# Antibody Fv mutants against an Actinomycetes homeodomain-like protein

The target was a homeodomain-like domain-containing protein from Actinomycetes.

Target sequence: MTVTVEQILSTDITADARAVTAAAVAELDRRADAIAGVPPVPGTPEWEAEQGTDAPLHRETAWRLAAFRIGLAAGLDPLPHLVGLRHTGVSWDTIGRAAGITRQSAHERWAARVSAVVEGRDRAGLQPGARS

Starting Fv, numbered sequentially along each chain: VH: QVQLQQSGPRLVRPSQTLSLTCAISGDFVIDPHLLWNWIRQSPSRGLEWLGYTRVSYGVFNDYAVSVKSRITVNPDTSRNQFTLQLNSVTPEDTALYYCARLARLKPFEYWGQGTLVTVSS VL: QSALTQPASVSGSPGQSITISCTGTSSDVERMDHISWYQQHPDKAPKVLLYYVSKRASGVSSRFSGSKSGNTASLTISGLQAEDQADYHCSSLIWGEPAVFGGGTKLTVL

In silico complex, binder last:
Amino acid sequence: MTVTVEQILSTDITADARAVTAAAVAELDRRADAIAGVPPVPGTPEWEAEQGTDAPLHRETAWRLAAFRIGLAAGLDPLPHLVGLRHTGVSWDTIGRAAGITRQSAHERWAARVSAVVEGRDRAGLQPGARS
Amino acid sequence: QVQLQQSGPRLVRPSQTLSLTCAISGDFVIDPHLLWNWIRQSPSRGLEWLGYTRVSYGVFNDYAVSVKSRITVNPDTSRNQFTLQLNSVTPEDTALYYCARLARLKPFEYWGQGTLVTVSS
Amino acid sequence: QSALTQPASVSGSPGQSITISCTGTSSDVERMDHISWYQQHPDKAPKVLLYYVSKRASGVSSRFSGSKSGNTASLTISGLQAEDQADYHCSSLIWGEPAVFGGGTKLTVL
Repeated sequence: MTVTVEQILSTDITADARAVTAAAVAELDRRADAIAGVPPVPGTPEWEAEQGTDAPLHRETAWRLAAFRIGLAAGLDPLPHLVGLRHTGVSWDTIGRAAGITRQSAHERWAARVSAVVEGRDRAGLQPGARS
Repeated sequence: QVQLQQSGPRLVRPSQTLSLTCAISGDFVIDPHLLWNWIRQSPSRGLEWLGYTRVSYGVFNDYAVSVKSRITVNPDTSRNQFTLQLNSVTPEDTALYYCARLARLKPFEYWGQGTLVTVSS
Repeated sequence: QSALTQPASVSGSPGQSITISCTGTSSDVERMDHISWYQQHPDKAPKVLLYYVSKRASGVSSRFSGSKSGNTASLTISGLQAEDQADYHCSSLIWGEPAVFGGGTKLTVL
């Protein structure tokens, strides 16, 4: 039995699209963990040695950069990762190097989109209910 | 400083939809490192994780098996908030509802103030 | 789904040490490496005390300590004070998996 064009066009594909996205995000997370390193197992000497140091923060930054690089190379929208990188203080120079472009090019391409997200959050934070 | 502010009705009738909102300040709902969770508490069941939303290359969700057929958690990036919708509620859904932020490699550090929702006729 | 079992209540006198247990009911030993502990006073949201079994959250007194043996994690409160009277919850948190909470323990300071 052959499915018609009209049957395809009327099919609700929302669940299918979400499944594809979920698989891609899960795979990206796994690969970013492999590159950036998983945290040491709690209770090990390695874990204890990291307590009170900058190693956990450095691993988070490495993870965010790895996920950004993989996602960008895979043709995925980098905006969520860029917001996280900028919010945690990663420079446009570093983002540019991660993307294989200049600082100026990275800023020109993405700064306005990141600023729009920041401006949206700041407007929400000024709402009376958001502050109580 | 990260703060979570909850809002929503405190009385819901059986069979209706429970809807709650959690507004975020000091952070972004659009951050792939963060899971935005709903957790409820009742005397009979204690704390019960319900589900989360995550914004990465799309909207990503996971839900507790006990509510999976009735729950939806949605981000709202324009208002920097996220919502809980729980359909077809019964008196067993009466609970104190919390939103909470979960970062990679961290515990639930930031919680909303809690909303006591009563389901009764 | 895994479950975490806590005693319903414990009590102690000021100055004593007490321990609250949190026991997994499955063979999933790795979940017990991810135990966090929360303190909850009446009408307040839970506040994290410990995570990864024994790491204290910022600002948490060293009177709170955690350990794990086999399938059981333990929260120990030394030098018990009146303000320690609260509910205590354990939870296992593995990234990307559903969070699990214990049933909670009411601590009474006599």

All structures and outcomes here were computed predictions, and none was measured in an experiment.

## 1. Heavy His33→Arg

Heavy His33→Arg, in CDR-H1, came out far ahead of the starting design in the prediction and became the template. Both side chains lay against target Glu60, Trp63 and Arg64, and light Tyr52 gained a contact with target Val41. A long, flexible, positively charged side chain may have suited the surface around target Glu60, enough to outweigh the nearby like charge of target Arg64.

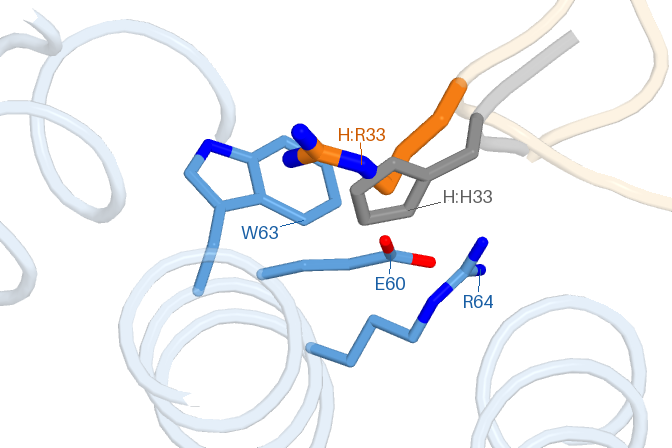
Heavy His33→Arg beside target Glu60, Trp63 and Arg64, with the old side chain gray, the new one orange and target residues blue. Only one of the repeated predictions is pictured each time, with dashes for its possible hydrogen bonds; the text follows the consensus of the predictions, so the two can differ.

## 2. Heavy Leu105→Asn

With heavy Leu105→Asn in CDR-H3, predicted binding was reduced, so leucine was kept. Leucine had rested on target Pro39 and Pro42, whereas asparagine only grazed Pro39, and light Tyr52 lost its contact with target Val41. The polar amide was probably a poor partner for these nonpolar proline rings.

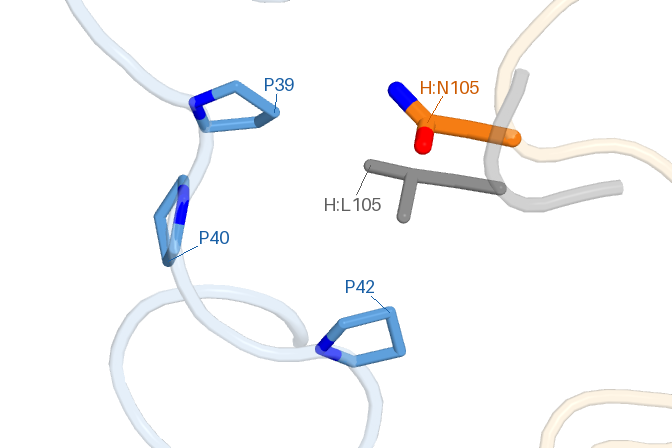
Heavy Leu105→Asn near target Pro39, Pro40 and Pro42.

## 3. Light Tyr52→Trp

Light Tyr52→Trp, in CDR-L2, left predicted binding essentially unchanged and was not adopted. Tryptophan covered target Val41 and Pro42 just as tyrosine had. Either aromatic side chain appeared adequate for this target loop, and the larger ring system found no additional partner.

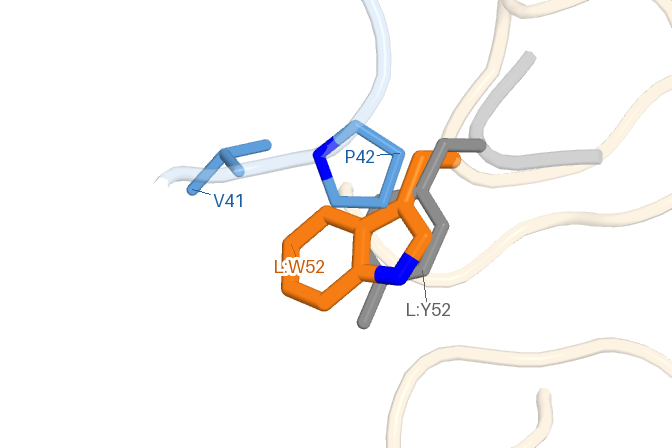
Light Tyr52→Trp with target Val41 and Pro42.

## 4. Light Tyr52→Ile

The light Tyr52→Ile mutant came out behind in the prediction, and the template retained tyrosine. Isoleucine still met target Pro42 but exchanged target Val41 for Trp47. Light Tyr51 also lost its contact with target Pro42, while heavy Phe28 and Asn80 lost theirs with target Arg121. Together with the tryptophan mutant, this suggested that a flat aromatic face fitted the loop better than a branched aliphatic group.

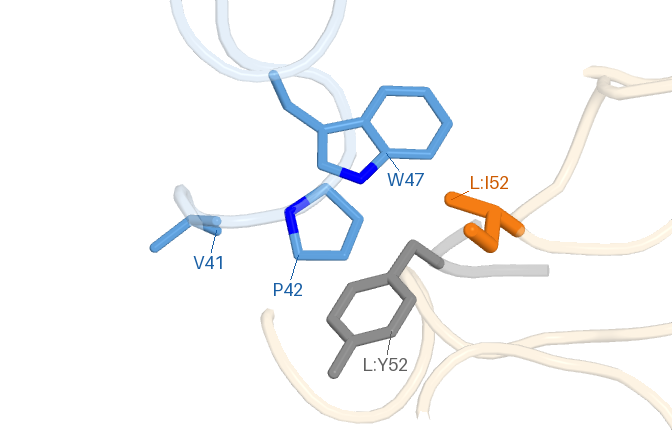
Light Tyr52→Ile alongside target Val41, Pro42 and Trp47.

## 5. Heavy Gly26→Asp and heavy Arg54→Tyr

Combining heavy Gly26→Asp in CDR-H1 with heavy Arg54→Tyr in CDR-H2 was expected to hurt binding, and neither was carried forward. Heavy position 26, formerly in marginal contact, gained a backbone hydrogen bond with target His87. At heavy position 54, the salt bridge to target Asp29 gave way to a hydrogen bond with that residue and packing against target Val25.

Elsewhere, the gains included a salt bridge from heavy Arg33 to target Glu60, but heavy Tyr57 lost its contact with target Gly71 and its hydrogen bond to the target Ala67 backbone. Losing the charge pair at target Asp29 was a plausible cost, although the effects of the two mutations could not be separated.

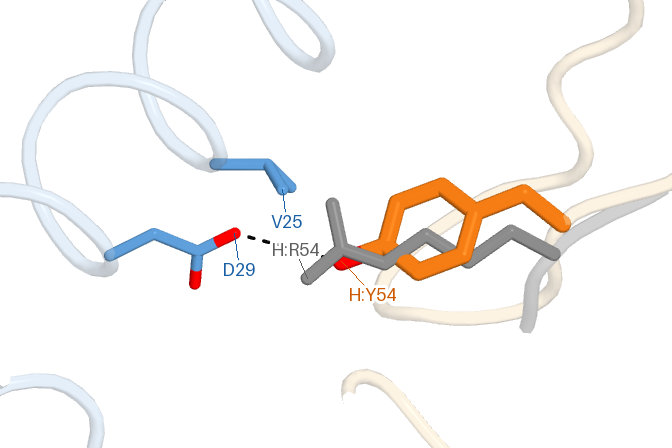
Heavy Arg54→Tyr next to target Val25 and Asp29.

## 6. Heavy Phe60→Val

Heavy Phe60→Val, in CDR-H2, improved predicted binding and joined heavy Arg33 in the template. Phenylalanine had spanned Thr21, Ala22 and Val25 on a target helix. Valine kept target Ala22 and Val25, and heavy Ser56 came into contact with target Val25 as well. A compact aliphatic side chain may have let the binder loop settle against the helix more comfortably than a bulky ring did.

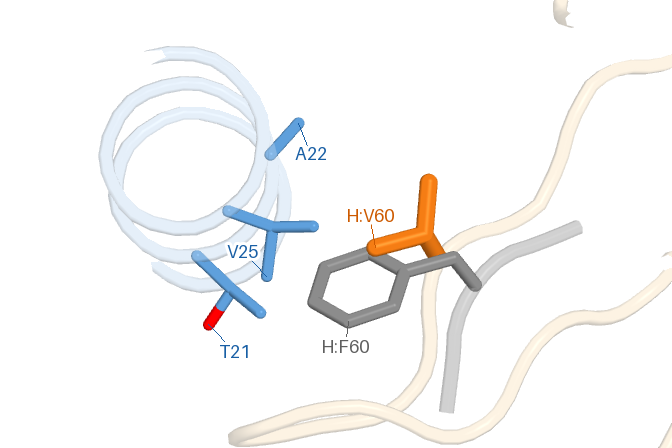
Heavy Phe60→Val with target Thr21, Ala22 and Val25.

## 7. Heavy Arg33→Lys

The heavy Arg33→Lys mutant came out about level with the template in the prediction, so arginine stayed. Lysine preserved the packing against target Glu60, Trp63 and Arg64 without the close approach of like charges, while heavy Tyr57 lost its hydrogen bond to target His81. The result was consistent with a preference for a long basic side chain of either kind.

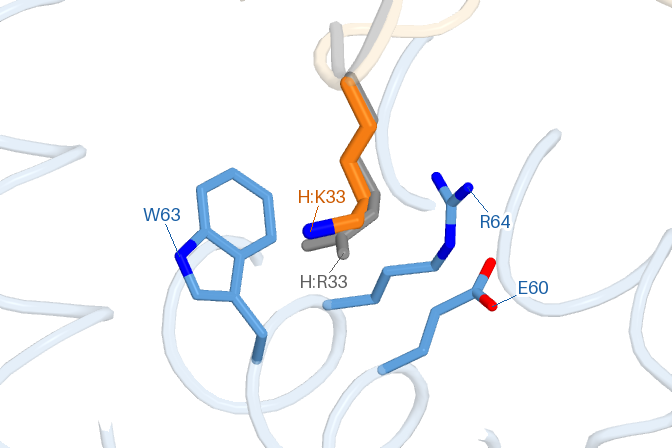
Heavy Arg33→Lys near target Glu60, Trp63 and Arg64.

## 8. Light Lys55→Trp

Light Lys55→Trp, in CDR-L2, was expected neither to help nor to hurt, and the template was left as it was. Lysine had leaned on target Trp47 and formed a salt bridge with target Glu48. Tryptophan instead lay across target Gly43, Trp47 and Glu48, so broader packing may have offset the lost charge pair.

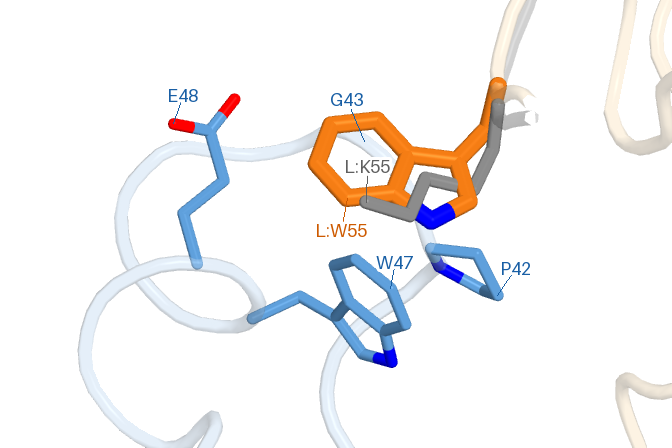
Light Lys55→Trp beside target Pro42, Gly43, Trp47 and Glu48.

## 9. Heavy Arg33→Asn

Heavy Arg33→Asn reduced predicted binding and was set aside. Asparagine still touched target Trp63 and Arg64 but no longer reached target Glu60. Removing the like charge beside target Arg64 apparently did not make up for the shorter reach and the lack of a positive charge near the glutamate.

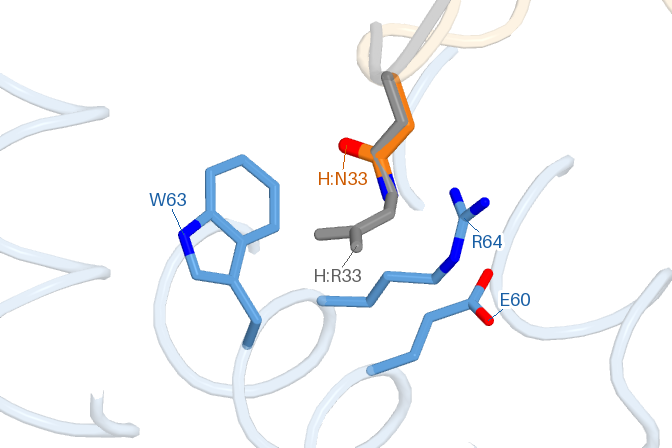
Heavy Arg33→Asn with target Glu60, Trp63 and Arg64.

## 10. Heavy Gly26→Tyr

After heavy Gly26→Tyr, predicted binding was about the same, and glycine remained. Glycine had only brushed target Arg121, and tyrosine made similarly faint contact with target Pro128. This position seemed to lie at the rim of the interface, where a large side chain had little to engage.

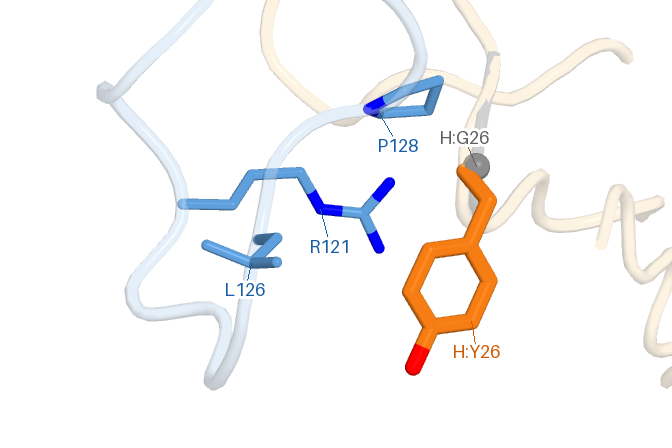
Heavy Gly26→Tyr near target Arg121, Leu126 and Pro128.

## 11. Heavy Ile30→Leu

Heavy Ile30→Leu, in CDR-H1, made no clear difference to predicted binding and was not retained. Leucine kept the contacts with target Pro80 and Val117 and traded target Leu79 for Val83, while heavy Val60 lost touch with target Ala22. This hydrophobic patch appeared to tolerate either branching pattern.

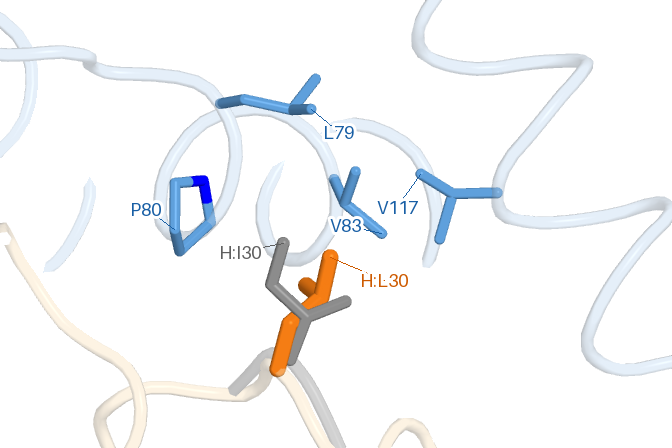
Heavy Ile30→Leu among target Leu79, Pro80, Val83 and Val117.

## 12. Heavy Arg33→His and light Tyr51→Leu

The mutant carrying heavy Arg33→His and the framework mutation light Tyr51→Leu fell far behind in the prediction, and both were discarded. Histidine met target Glu60, Trp63 and Arg64 as arginine had, and heavy Ser56 gained a hydrogen bond to target His81. Light Tyr51 had rested against target Pro42, but leucine found no lasting partner.

The first mutant suggested that the return to histidine accounted for much of the decline. The light-chain mutation was never tested alone, so its share remained unknown.

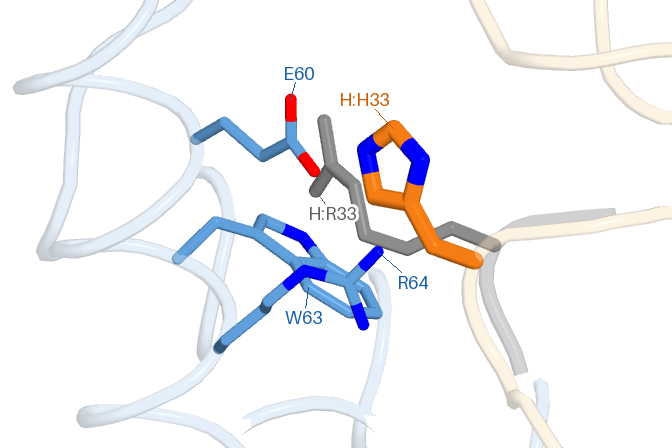
Heavy Arg33→His alongside target Glu60, Trp63 and Arg64.

## 13. Heavy Val60→Ile

With heavy Val60→Ile, predicted binding was effectively unchanged, and the template kept valine. Isoleucine maintained the contacts with target Ala22 and Val25 and also reached target Thr21. Phenylalanine had touched the same residues, so the preference for valine over phenylalanine more likely reflected side-chain shape than which residues were contacted.

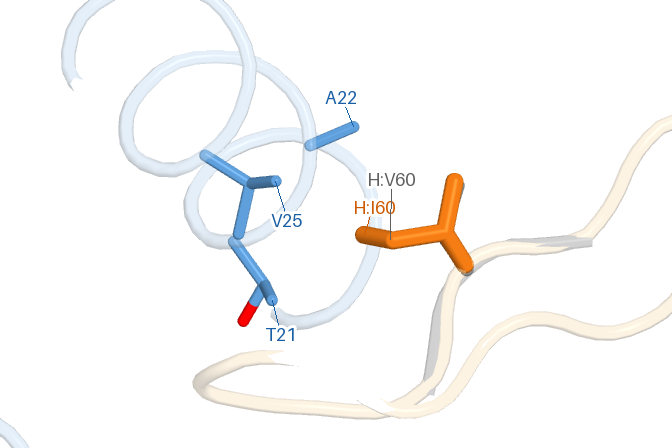
Heavy Val60→Ile beside target Thr21, Ala22 and Val25.

## 14. Heavy Tyr57→Phe and light Lys55→Val

Heavy Tyr57→Phe in CDR-H2, paired with light Lys55→Val, came out ahead in the prediction, and both entered the template. Without its hydroxyl, the heavy-chain ring gave up hydrogen bonds to target His81 and the target Ala67 backbone. It stayed against target Leu28, Leu76 and Asp77 and exchanged packing with target Gly71 and His81 for Ala24 and Val25. Light Val55 kept target Trp47 and added target Pro42, at the cost of the salt bridge to target Glu48.

Both mutations thus replaced polar interactions with nonpolar packing. That trade can be favorable because polar groups must shed water to enter an interface, but neither mutation could be credited individually.

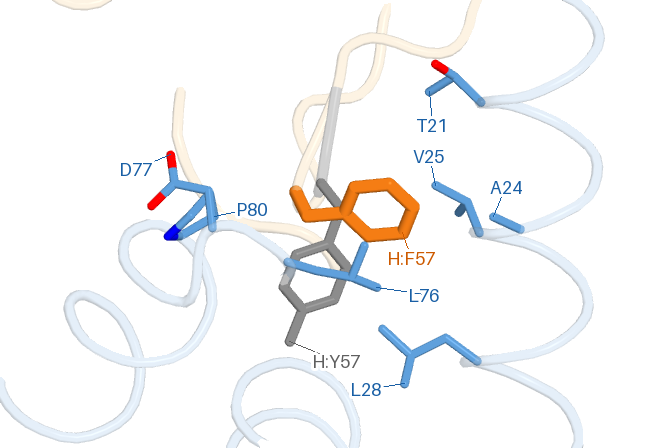
Heavy Tyr57→Phe with target residues including Ala24, Val25, Leu28, Leu76 and Asp77.

## 15. Heavy Gly26→Met and heavy Ile30→Val

Together, heavy Gly26→Met and heavy Ile30→Val left predicted binding roughly where it was, and neither was adopted. Heavy Met26 formed a backbone hydrogen bond with target Arg121, which glycine had scarcely reached. The shorter heavy Val30 kept target Val83 but lost Leu79, Pro80 and Val117, and heavy Arg33 no longer packed against target Glu60. A gain and a loss may have cancelled, or both mutations may have mattered little.

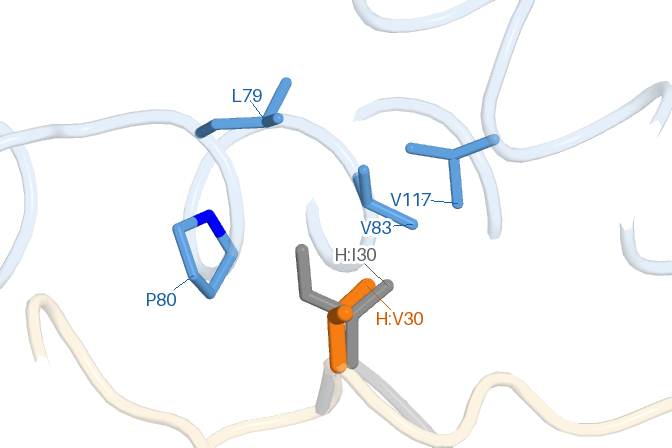
Heavy Ile30→Val near target Leu79, Pro80, Val83 and Val117.

## Final design and what the predictions favored

The best design was mutant 14, which came out far ahead of the starting Fv in the prediction. It carried heavy His33→Arg, heavy Tyr57→Phe, heavy Phe60→Val and light Lys55→Val.

Final sequence: VH: QVQLQQSGPRLVRPSQTLSLTCAISGDFVIDPRLLWNWIRQSPSRGLEWLGYTRVSFGVVNDYAVSVKSRITVNPDTSRNQFTLQLNSVTPEDTALYYCARLARLKPFEYWGQGTLVTVSS VL: QSALTQPASVSGSPGQSITISCTGTSSDVERMDHISWYQQHPDKAPKVLLYYVSVRASGVSSRFSGSKSGNTASLTISGLQAEDQADYHCSSLIWGEPAVFGGGTKLTVL

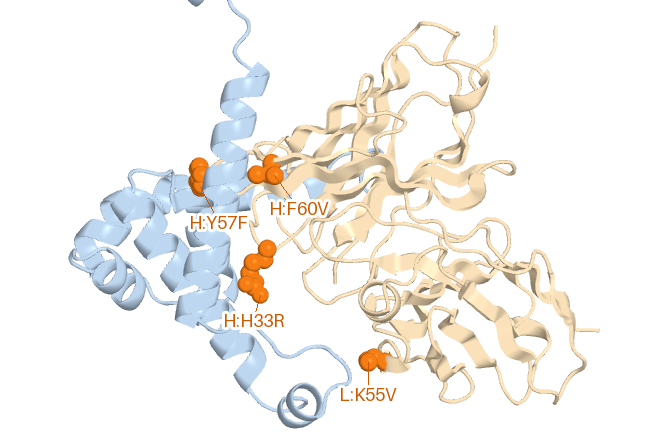
The final complex, with the target pale blue, the binder pale orange and side chains that differ from the start as orange spheres.

In CDR-H1, the predictions most clearly favored a long basic residue, arginine or lysine, at heavy position 33. In the confidently modelled final interface, heavy Arg33 formed a salt bridge with target Glu60. Heavy position 30 accepted isoleucine or leucine on the hydrophobic patch around target Pro80, while no mutant at heavy position 26 brought a predicted gain. Heavy Phe28 and Pro32 supplied further packing, and heavy Asp31 and the CDR-H3 residue heavy Arg104 paired with target Arg64 and Asp33, respectively, although these positions were not varied.

In CDR-H2, the predictions favored valine or isoleucine at heavy position 60, against target Val25, and tentatively arginine at heavy position 54, opposite target Asp29. Heavy Phe57 was favored in combination with light Val55. The target loop from Pro39 to Pro42 was best served by the nonpolar heavy Leu105 and an aromatic residue at light position 52, with light Tyr51 alongside.

The choices expected to hurt were histidine or asparagine at heavy position 33, phenylalanine at heavy position 60, asparagine at heavy position 105 and isoleucine at light position 52. Replacing heavy Arg54 or light Tyr51 also looked risky, though that evidence came only from double mutants.